# Side-chain replacements in a minibinder against a CASTOR ACT domain protein

The target was a CASTOR ACT domain-containing protein from Microbulbifer, and the sequence used may represent just one of its domains. The binding site took in a strand near the N-terminus, further strands and loops, and one face of the C-terminal helix.

Target sequence: MNAQVKIDQLLLRLTPILDREVLGLCVLDESQLKEHLAHCRCIFREREGISALLPRHIAEQEQLSVSDDYRQITLQFVDGVEAPGLTATILRELADAGIQANVVSARYHEHILVRARDATRAMQILYGISNRLQYS

Starting minibinder, 63 residues: MRAIIDIGDYRALVQNDAGPDSPIIITKLKKNKDGEYDYEGEEFVDKDAPPDEVIEAAEEFIS

The effect of each replacement was inferred from structure prediction, so structures and outcomes alike were computed rather than measured.

In the starting model, the binder's first strand paired with the target through backbone hydrogen bonds, from binder Arg2, Ile4 and Asp6 to target Asp8, Lys6 and Gln4. The binder's third and fourth strands lay against the target helix around Tyr127. Each mutant was made from the baseline, the best design up to that point, and compared with it.

## Methionine in place of Ala3

Ala3, in the binder's first strand, rested against target Ile7. Methionine here was predicted to destabilize the complex. It still touched Ile7, but the neighbouring backbone hydrogen bond between binder Arg2 and target Asp8 was lost, suggesting that the extra bulk disturbed the strand pairing.

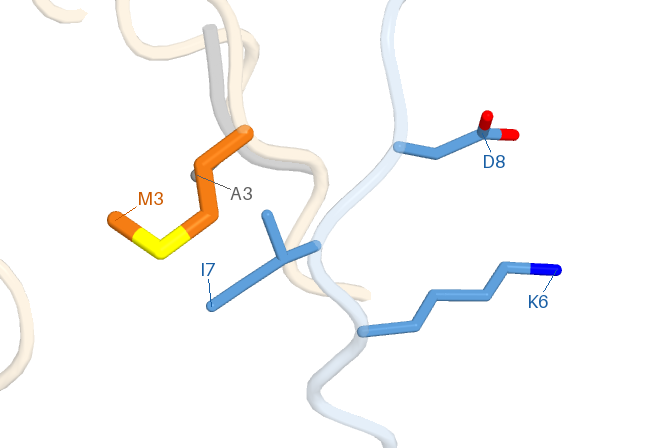
Methionine (orange) in place of binder Ala3 (gray), with target Lys6, Ile7 and Asp8 in blue. Dashes in these pictures mark polar contacts in a single prediction; the text follows the consensus of the predictions, so the two can differ.

## Alanine in place of Asp38

Asp38, in the binder's fourth strand, only grazed target Asn131. With alanine, computed binding stayed about level. The new residue made no lasting target contact, so the carboxylate had probably contributed little.

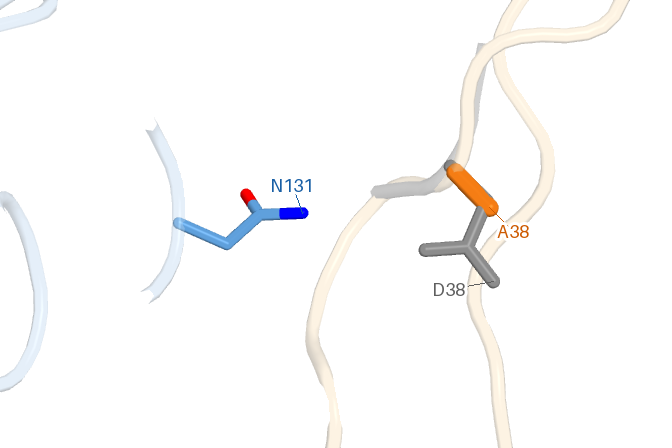
Alanine in place of binder Asp38, with target Asn131.

## Alanine in place of Tyr37

The adjacent binder residue, Tyr37, hydrogen-bonded through its backbone to target Asn131. The calculation was indifferent to alanine here. The bond survived removal of the ring, as a main-chain interaction often can.

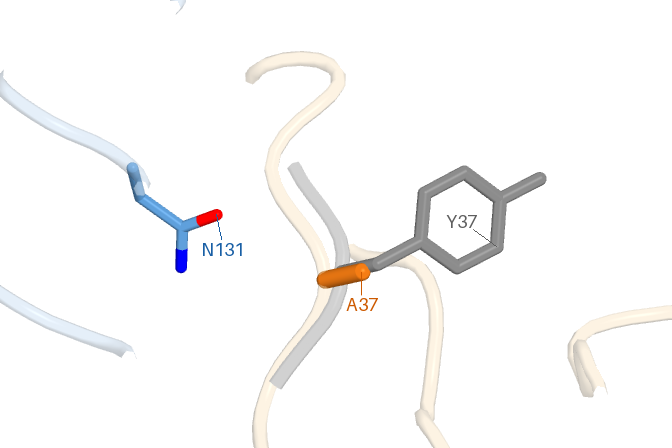
Alanine in place of binder Tyr37, with target Asn131.

## Valine in place of Ile5 and leucine in place of Tyr37

Binder Ile5 lay against target Val5 in the paired strands, while Tyr37 made its backbone bond to target Asn131. Replacing both left the modelled interface about as good as before, and the baseline stood. Both contacts persisted. Elsewhere, target Gln76 exchanged its hydrogen bond with binder Arg2 for one with Gln15, and binder Ala3 and Ile4 lost some packing, with no evident net cost.

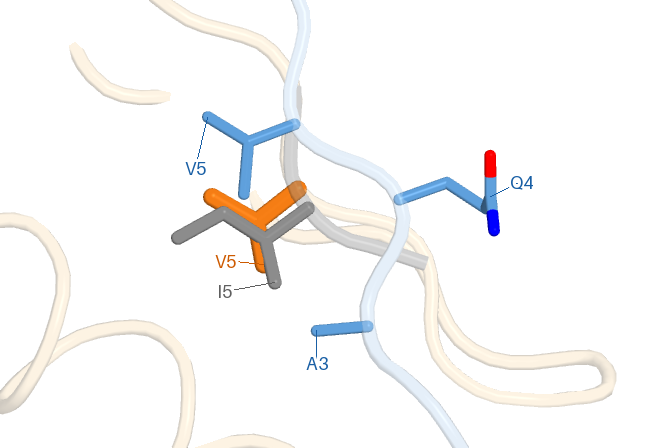
Valine in place of binder Ile5, with target Ala3, Gln4 and Val5.

## Tyrosine in place of Phe44

Phe44, in the binder's fourth strand, leaned on target Arg20. Tyrosine was predicted to stabilize the complex, and this mutant became the baseline. The ring stayed against Arg20, and the residue gained a hydrogen bond to the backbone of target Leu18, although binder Ala3 lost contact with target Ile7. Tyrosine differs from phenylalanine only by a hydroxyl, so the likely benefit was satisfying a polar backbone group while preserving the ring's packing.

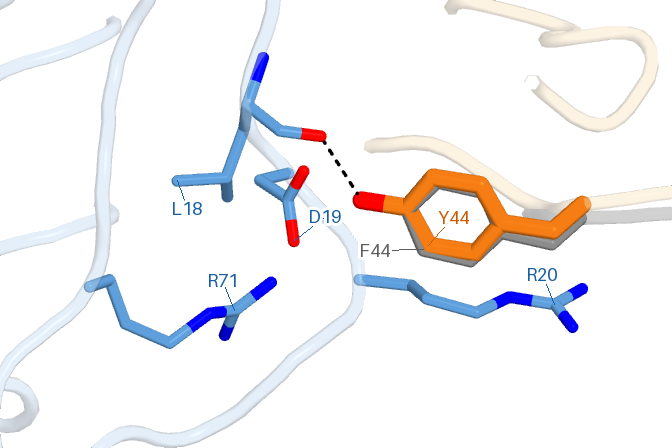
Tyrosine in place of binder Phe44, with target Leu18, Asp19, Arg20 and Arg71.

## Alanine in place of Gly35 and lysine in place of Glu59

Gly35, in the binder's fourth strand, had no consistent target partner, and Glu59, in its helix, touched target Ala3. The pair of replacements was computed to be neutral and was not kept. Ala35 brushed target Tyr135, and Lys59 still touched Ala3. Contact with a methyl group presumably depended little on the sign of the charge.

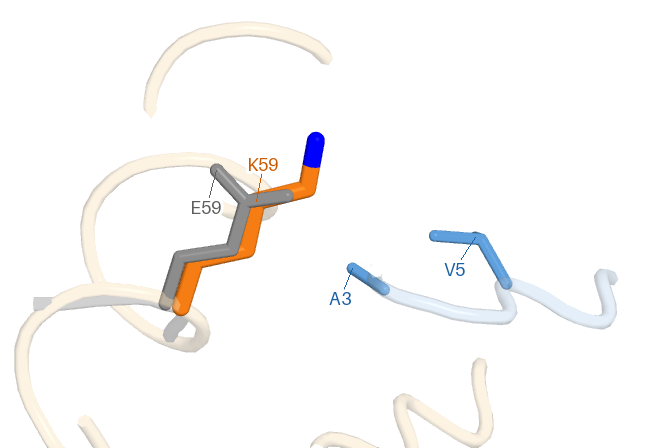
Lysine in place of binder Glu59, with target Ala3 and Val5.

## Lysine in place of Glu42

Glu42, in the binder's fourth strand, lay just within reach of target Leu18 and Arg71. With lysine, computed binding went down. Lys42 found no stable partner, and the binder adopted a different pose. Reversing the charge may have turned a weak attraction to Arg71 into repulsion.

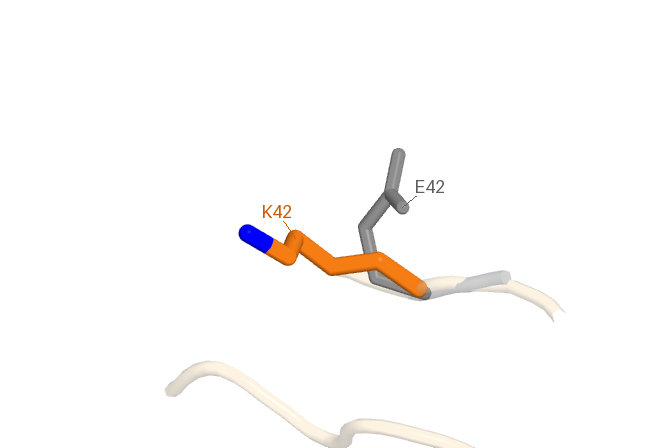
Lysine in place of binder Glu42, with the old binder laid onto the new pose and no target residue close enough to be drawn.

## Glutamine in place of Glu36

Binder Glu36 sat against Asn131 and Tyr135 on the target helix. Glutamine was neither favored nor disfavored by the calculation. It kept both contacts, suggesting that shape mattered more here than charge.

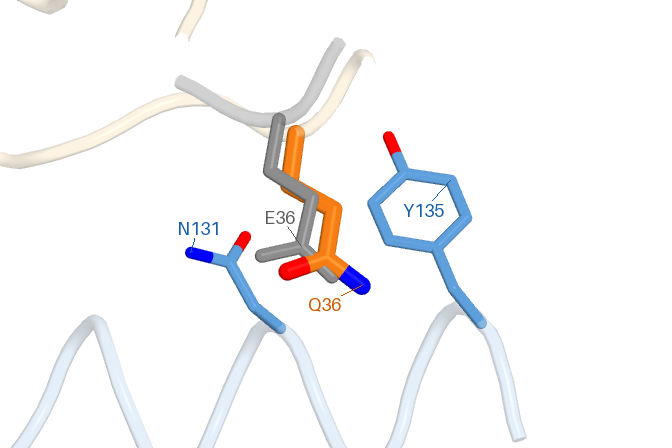
Glutamine in place of binder Glu36, with target Asn131 and Tyr135.

## Arginine in place of Tyr44 and lysine in place of Glu59

Binder Tyr44 bonded to the backbone of target Leu18 and lay against Arg20, while binder Glu59 touched target Ala3. With these replacements, the modelled interface deteriorated sharply. All those contacts remained, and binder Ala3 regained target Ile7, but Arg44 put a positive charge beside target Arg20. Since Lys59 had been tolerated in an earlier pair, repulsion and loss of the ring at position 44 were the likelier causes.

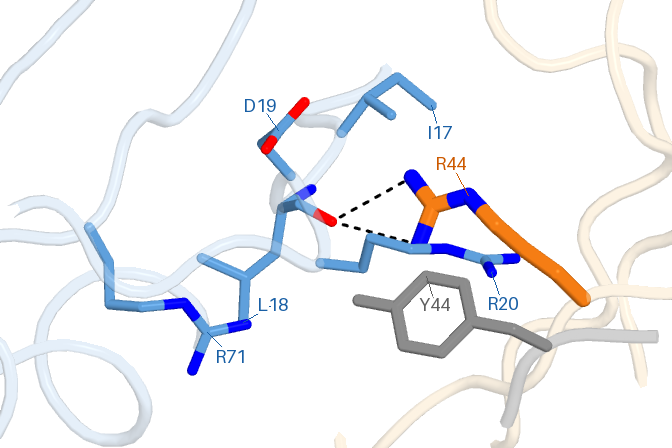
Arginine in place of binder Tyr44, with target Leu18, Arg20 and Arg71 among the residues drawn.

## Glutamate in place of Ile4

Binder Ile4 paired its backbone with target Lys6 and set its side chain against target Leu10. Glutamate was computed to be highly unfavorable. The position lost its hold on the target, the binder shifted, and the flanking backbone bonds from Arg2 and Asp6 disappeared along with the packing of Ile5. A carboxylate is costly to bury beside a leucine, which probably explained how one side chain could undo the strand pairing.

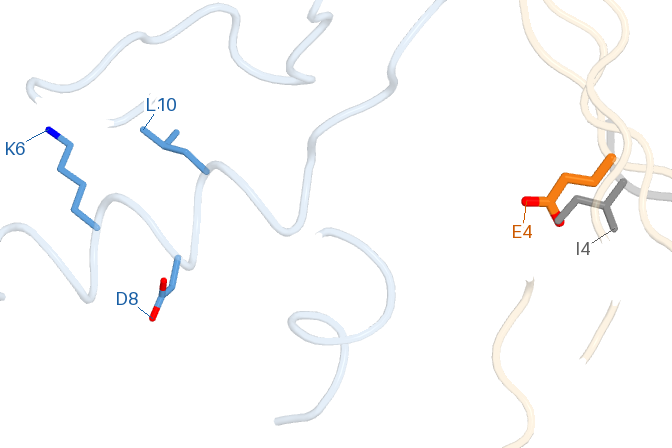
Glutamate in place of binder Ile4, with target Lys6, Asp8 and Leu10.

## Leucine in place of Gly19 and valine in place of Ile25

Gly19, in a binder loop, made no regular target contact, and Ile25, in the third strand, skimmed target Ile17. Computed binding went up, and both replacements entered the baseline.

Leu19 lightly touched target Asp19, Arg41 and Gln72, while Val25 settled against Ile17. Binder Gln15 also met Ile17, binder Leu13 met target Tyr127, and binder Asp17 came near the similarly charged target Asp19. The smaller valine may have let the surfaces sit closer while leucine extended the interface, but neither was tested alone.

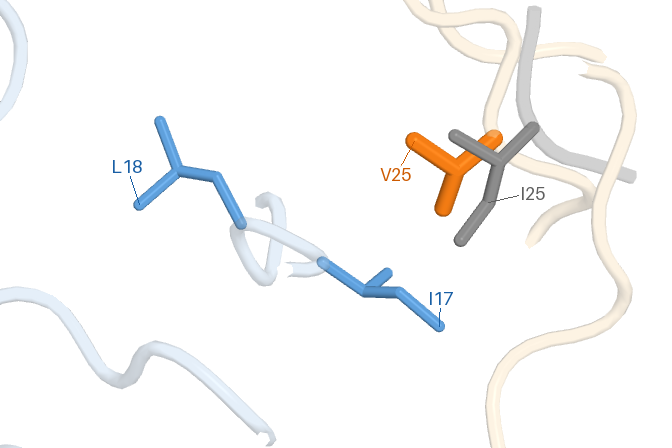
Valine in place of binder Ile25, with target Ile17 and Leu18.

## Glutamine in place of Glu36, on the new baseline

Binder Glu36 still lay against target Asn131 and Tyr135. Once again, glutamine made no appreciable difference to predicted binding. The amide preserved both contacts, supporting the idea that the charge was dispensable.

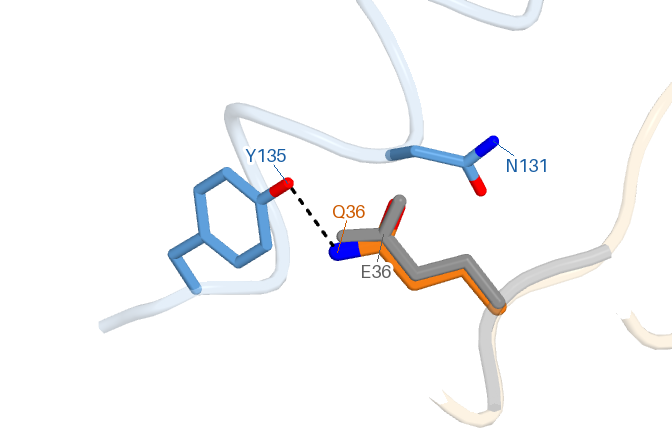
Glutamine in place of binder Glu36, beside target Asn131 and Tyr135.

## Phenylalanine in place of both Leu19 and Glu59

Binder Leu19 had glancing contacts with target Asp19, Arg41 and Gln72, and binder Glu59 rested on target Ala3. The predicted stability of the complex hardly moved, so the baseline stayed. Phe19 pressed more fully against Asp19 and Gln72, whereas Phe59 scarcely reached Ala3. The effects may have cancelled, or both may have been small.

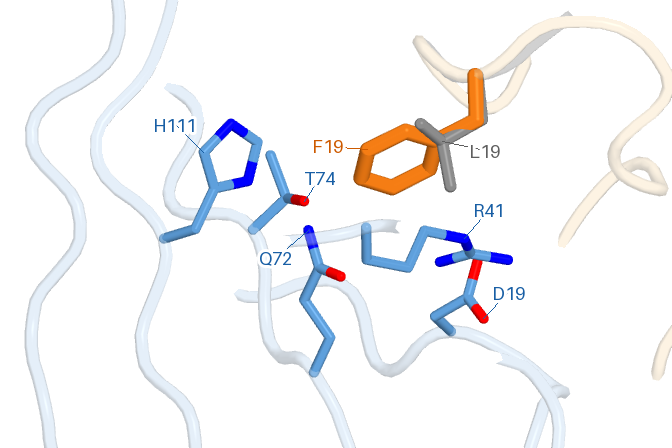
Phenylalanine in place of binder Leu19, with target Asp19, Arg41, Gln72, Thr74 and His111.

## Lysine in place of Asp34

Asp34 occupied a binder loop without sustained target contact. Lysine left computed binding essentially unchanged and likewise found no partner. Elsewhere, binder Asp17 moved from target Asp19 to hydrogen-bond with Gln76, binder Ser22 bonded to Asp19, and binder Leu13 left target Tyr127. These rearrangements apparently brought no net advantage.

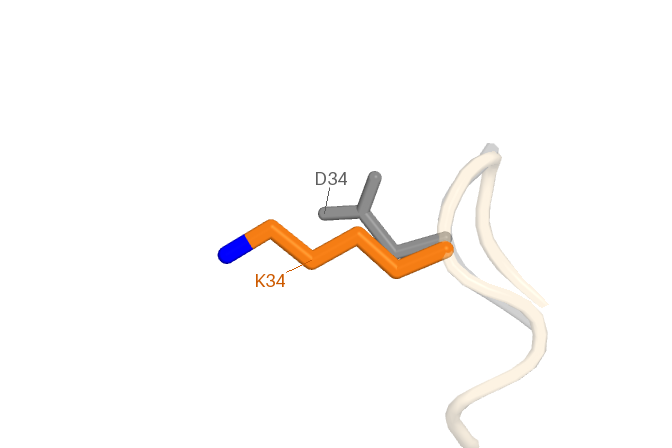
Lysine in place of binder Asp34, with no target residue near enough to be drawn.

## Tyrosine in place of Arg2 and asparagine in place of Tyr44

Binder Arg2 paired with the backbone of target Asp8. Binder Tyr44 by now hydrogen-bonded to both target Arg71 and the Leu18 backbone, and lay across Asp19 and Arg20. This mutant was strongly disfavored by the calculation. Tyr2 lost the backbone bond and only brushed target Ile7, Asp8 and Gln76, while Asn44 kept just the Arg20 contact, probably being too short to reach the other partners. With two regions disrupted together, the loss could not be assigned to either alone.

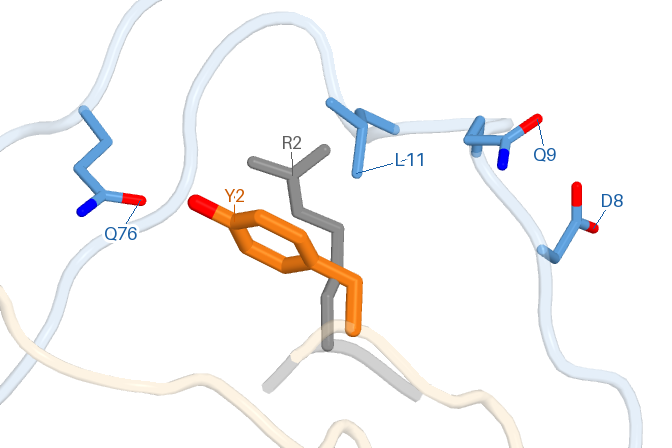
Tyrosine in place of binder Arg2, with target Asp8, Gln9, Leu11 and Gln76.

## Asparagine in place of Gln15

Gln15, in the binder's second strand, touched target Ile17 and hydrogen-bonded to target Gln76. Asparagine was computed to serve about equally well. The shorter amide retained the packing but lost the bond, which therefore seemed to be worth little.

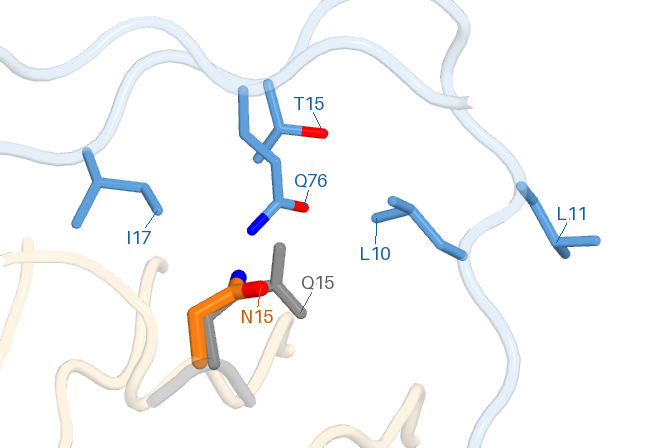
Asparagine in place of binder Gln15, with target residues including Ile17 and Gln76.

## Glutamate in place of Thr27 and glutamine in place of Glu36

Thr27, in the binder's third strand, lay against target Tyr127, and binder Glu36 against target Asn131 and Tyr135. Together the replacements were predicted to destabilize the complex. Both positions kept their packing, and Glu27 even added a hydrogen bond to Tyr127. Binder Asp17 left target Asp19 and took over from Gln15 in bonding to target Gln76.

Gln36 alone had been neutral on this baseline, which pointed to Glu27. The contacts did not explain the loss, though partly burying a charge may have cost more than the new bond repaid.

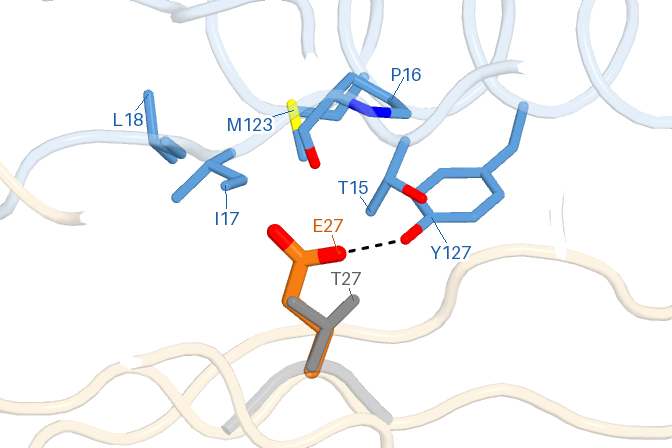
Glutamate in place of binder Thr27, with target residues including Ile17, Met123 and Tyr127.

## Tyrosine in place of Gly8 and glutamine in place of Val25

Gly8, in a binder loop, had marginal contact with target Met1, and binder Val25 sat against target Ile17. The modelled interface deteriorated in this mutant. Tyr8 packed against Met1, but Gln25 only grazed target Ile17, Leu18 and Asp19, and binder Leu13 and Gln15 lost their packing. A longer, polar side chain plausibly suited Ile17 poorly, although a cost from Tyr8 could not be excluded.

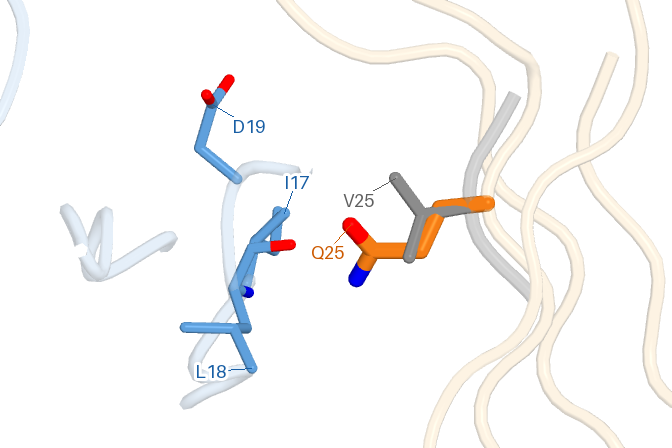
Glutamine in place of binder Val25, with target Ile17, Leu18 and Asp19.

## Glycine in place of Asp17

Asp17, in a binder loop, held its negative charge close to target Asp19. With glycine, the modelled interface improved, and the replacement was kept. Gly17 made no persistent target contact, so the gain probably came from removing repulsion. Glycine's backbone freedom may also have helped, since earlier mutants in which the two aspartates merely moved apart had shown no gain.

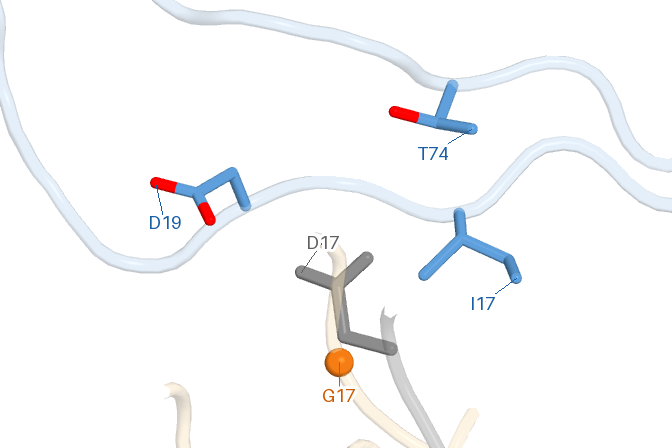
Glycine in place of binder Asp17, with target Ile17, Asp19 and Thr74.

## The final design

The best design overall carried glycine in place of Asp17, leucine in place of Gly19, valine in place of Ile25 and tyrosine in place of Phe44. It was computed to be far more favorable than the start, and its interface was predicted with confidence.

Final sequence: MRAIIDIGDYRALVQNGALPDSPIVITKLKKNKDGEYDYEGEEYVDKDAPPDEVIEAAEEFIS

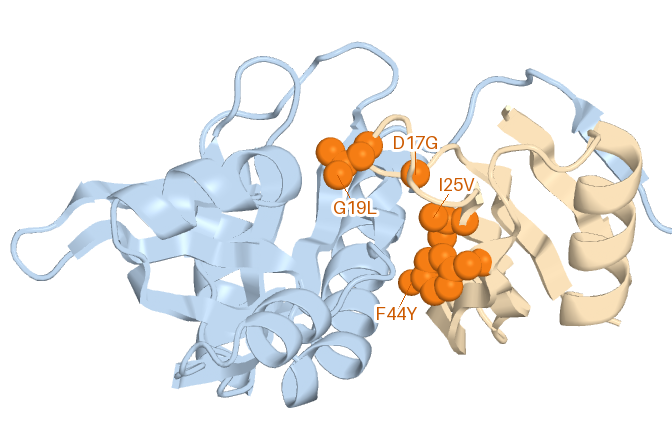
The whole final complex, with the target pale blue, the binder pale orange and the side chains that differ from the start as orange spheres.

## What this target wanted from a binder

The predictions favored intact strand pairing from binder positions 2, 4 and 6 to target Asp8, Lys6 and Gln4. That pairing was best served by a small residue at position 3 and a hydrophobic one at position 4, where isoleucine finally lay against target Leu11.

Beside the paired strands, the preferred surface was uncharged. Binder Val25 and Gln15 covered target Ile17, while Leu13, Thr27, Leu29 and Tyr39 gathered around target Tyr127. The compact valine was favored together with leucine at position 19. At position 44, tyrosine was the best residue tried, combining a ring against target Arg20 with hydrogen bonds to Arg71 and the Leu18 backbone. Binder positions 34 and 36 to 38 tolerated the replacements tested.

The predictions argued against mutants with glutamate at binder position 4 or 27, or with glutamine at 25 alongside tyrosine at 8. They also disfavored like charges near one another: positive residues at binder positions 42 and 44, by target Arg71 and Arg20, and a negative one at position 17, by target Asp19.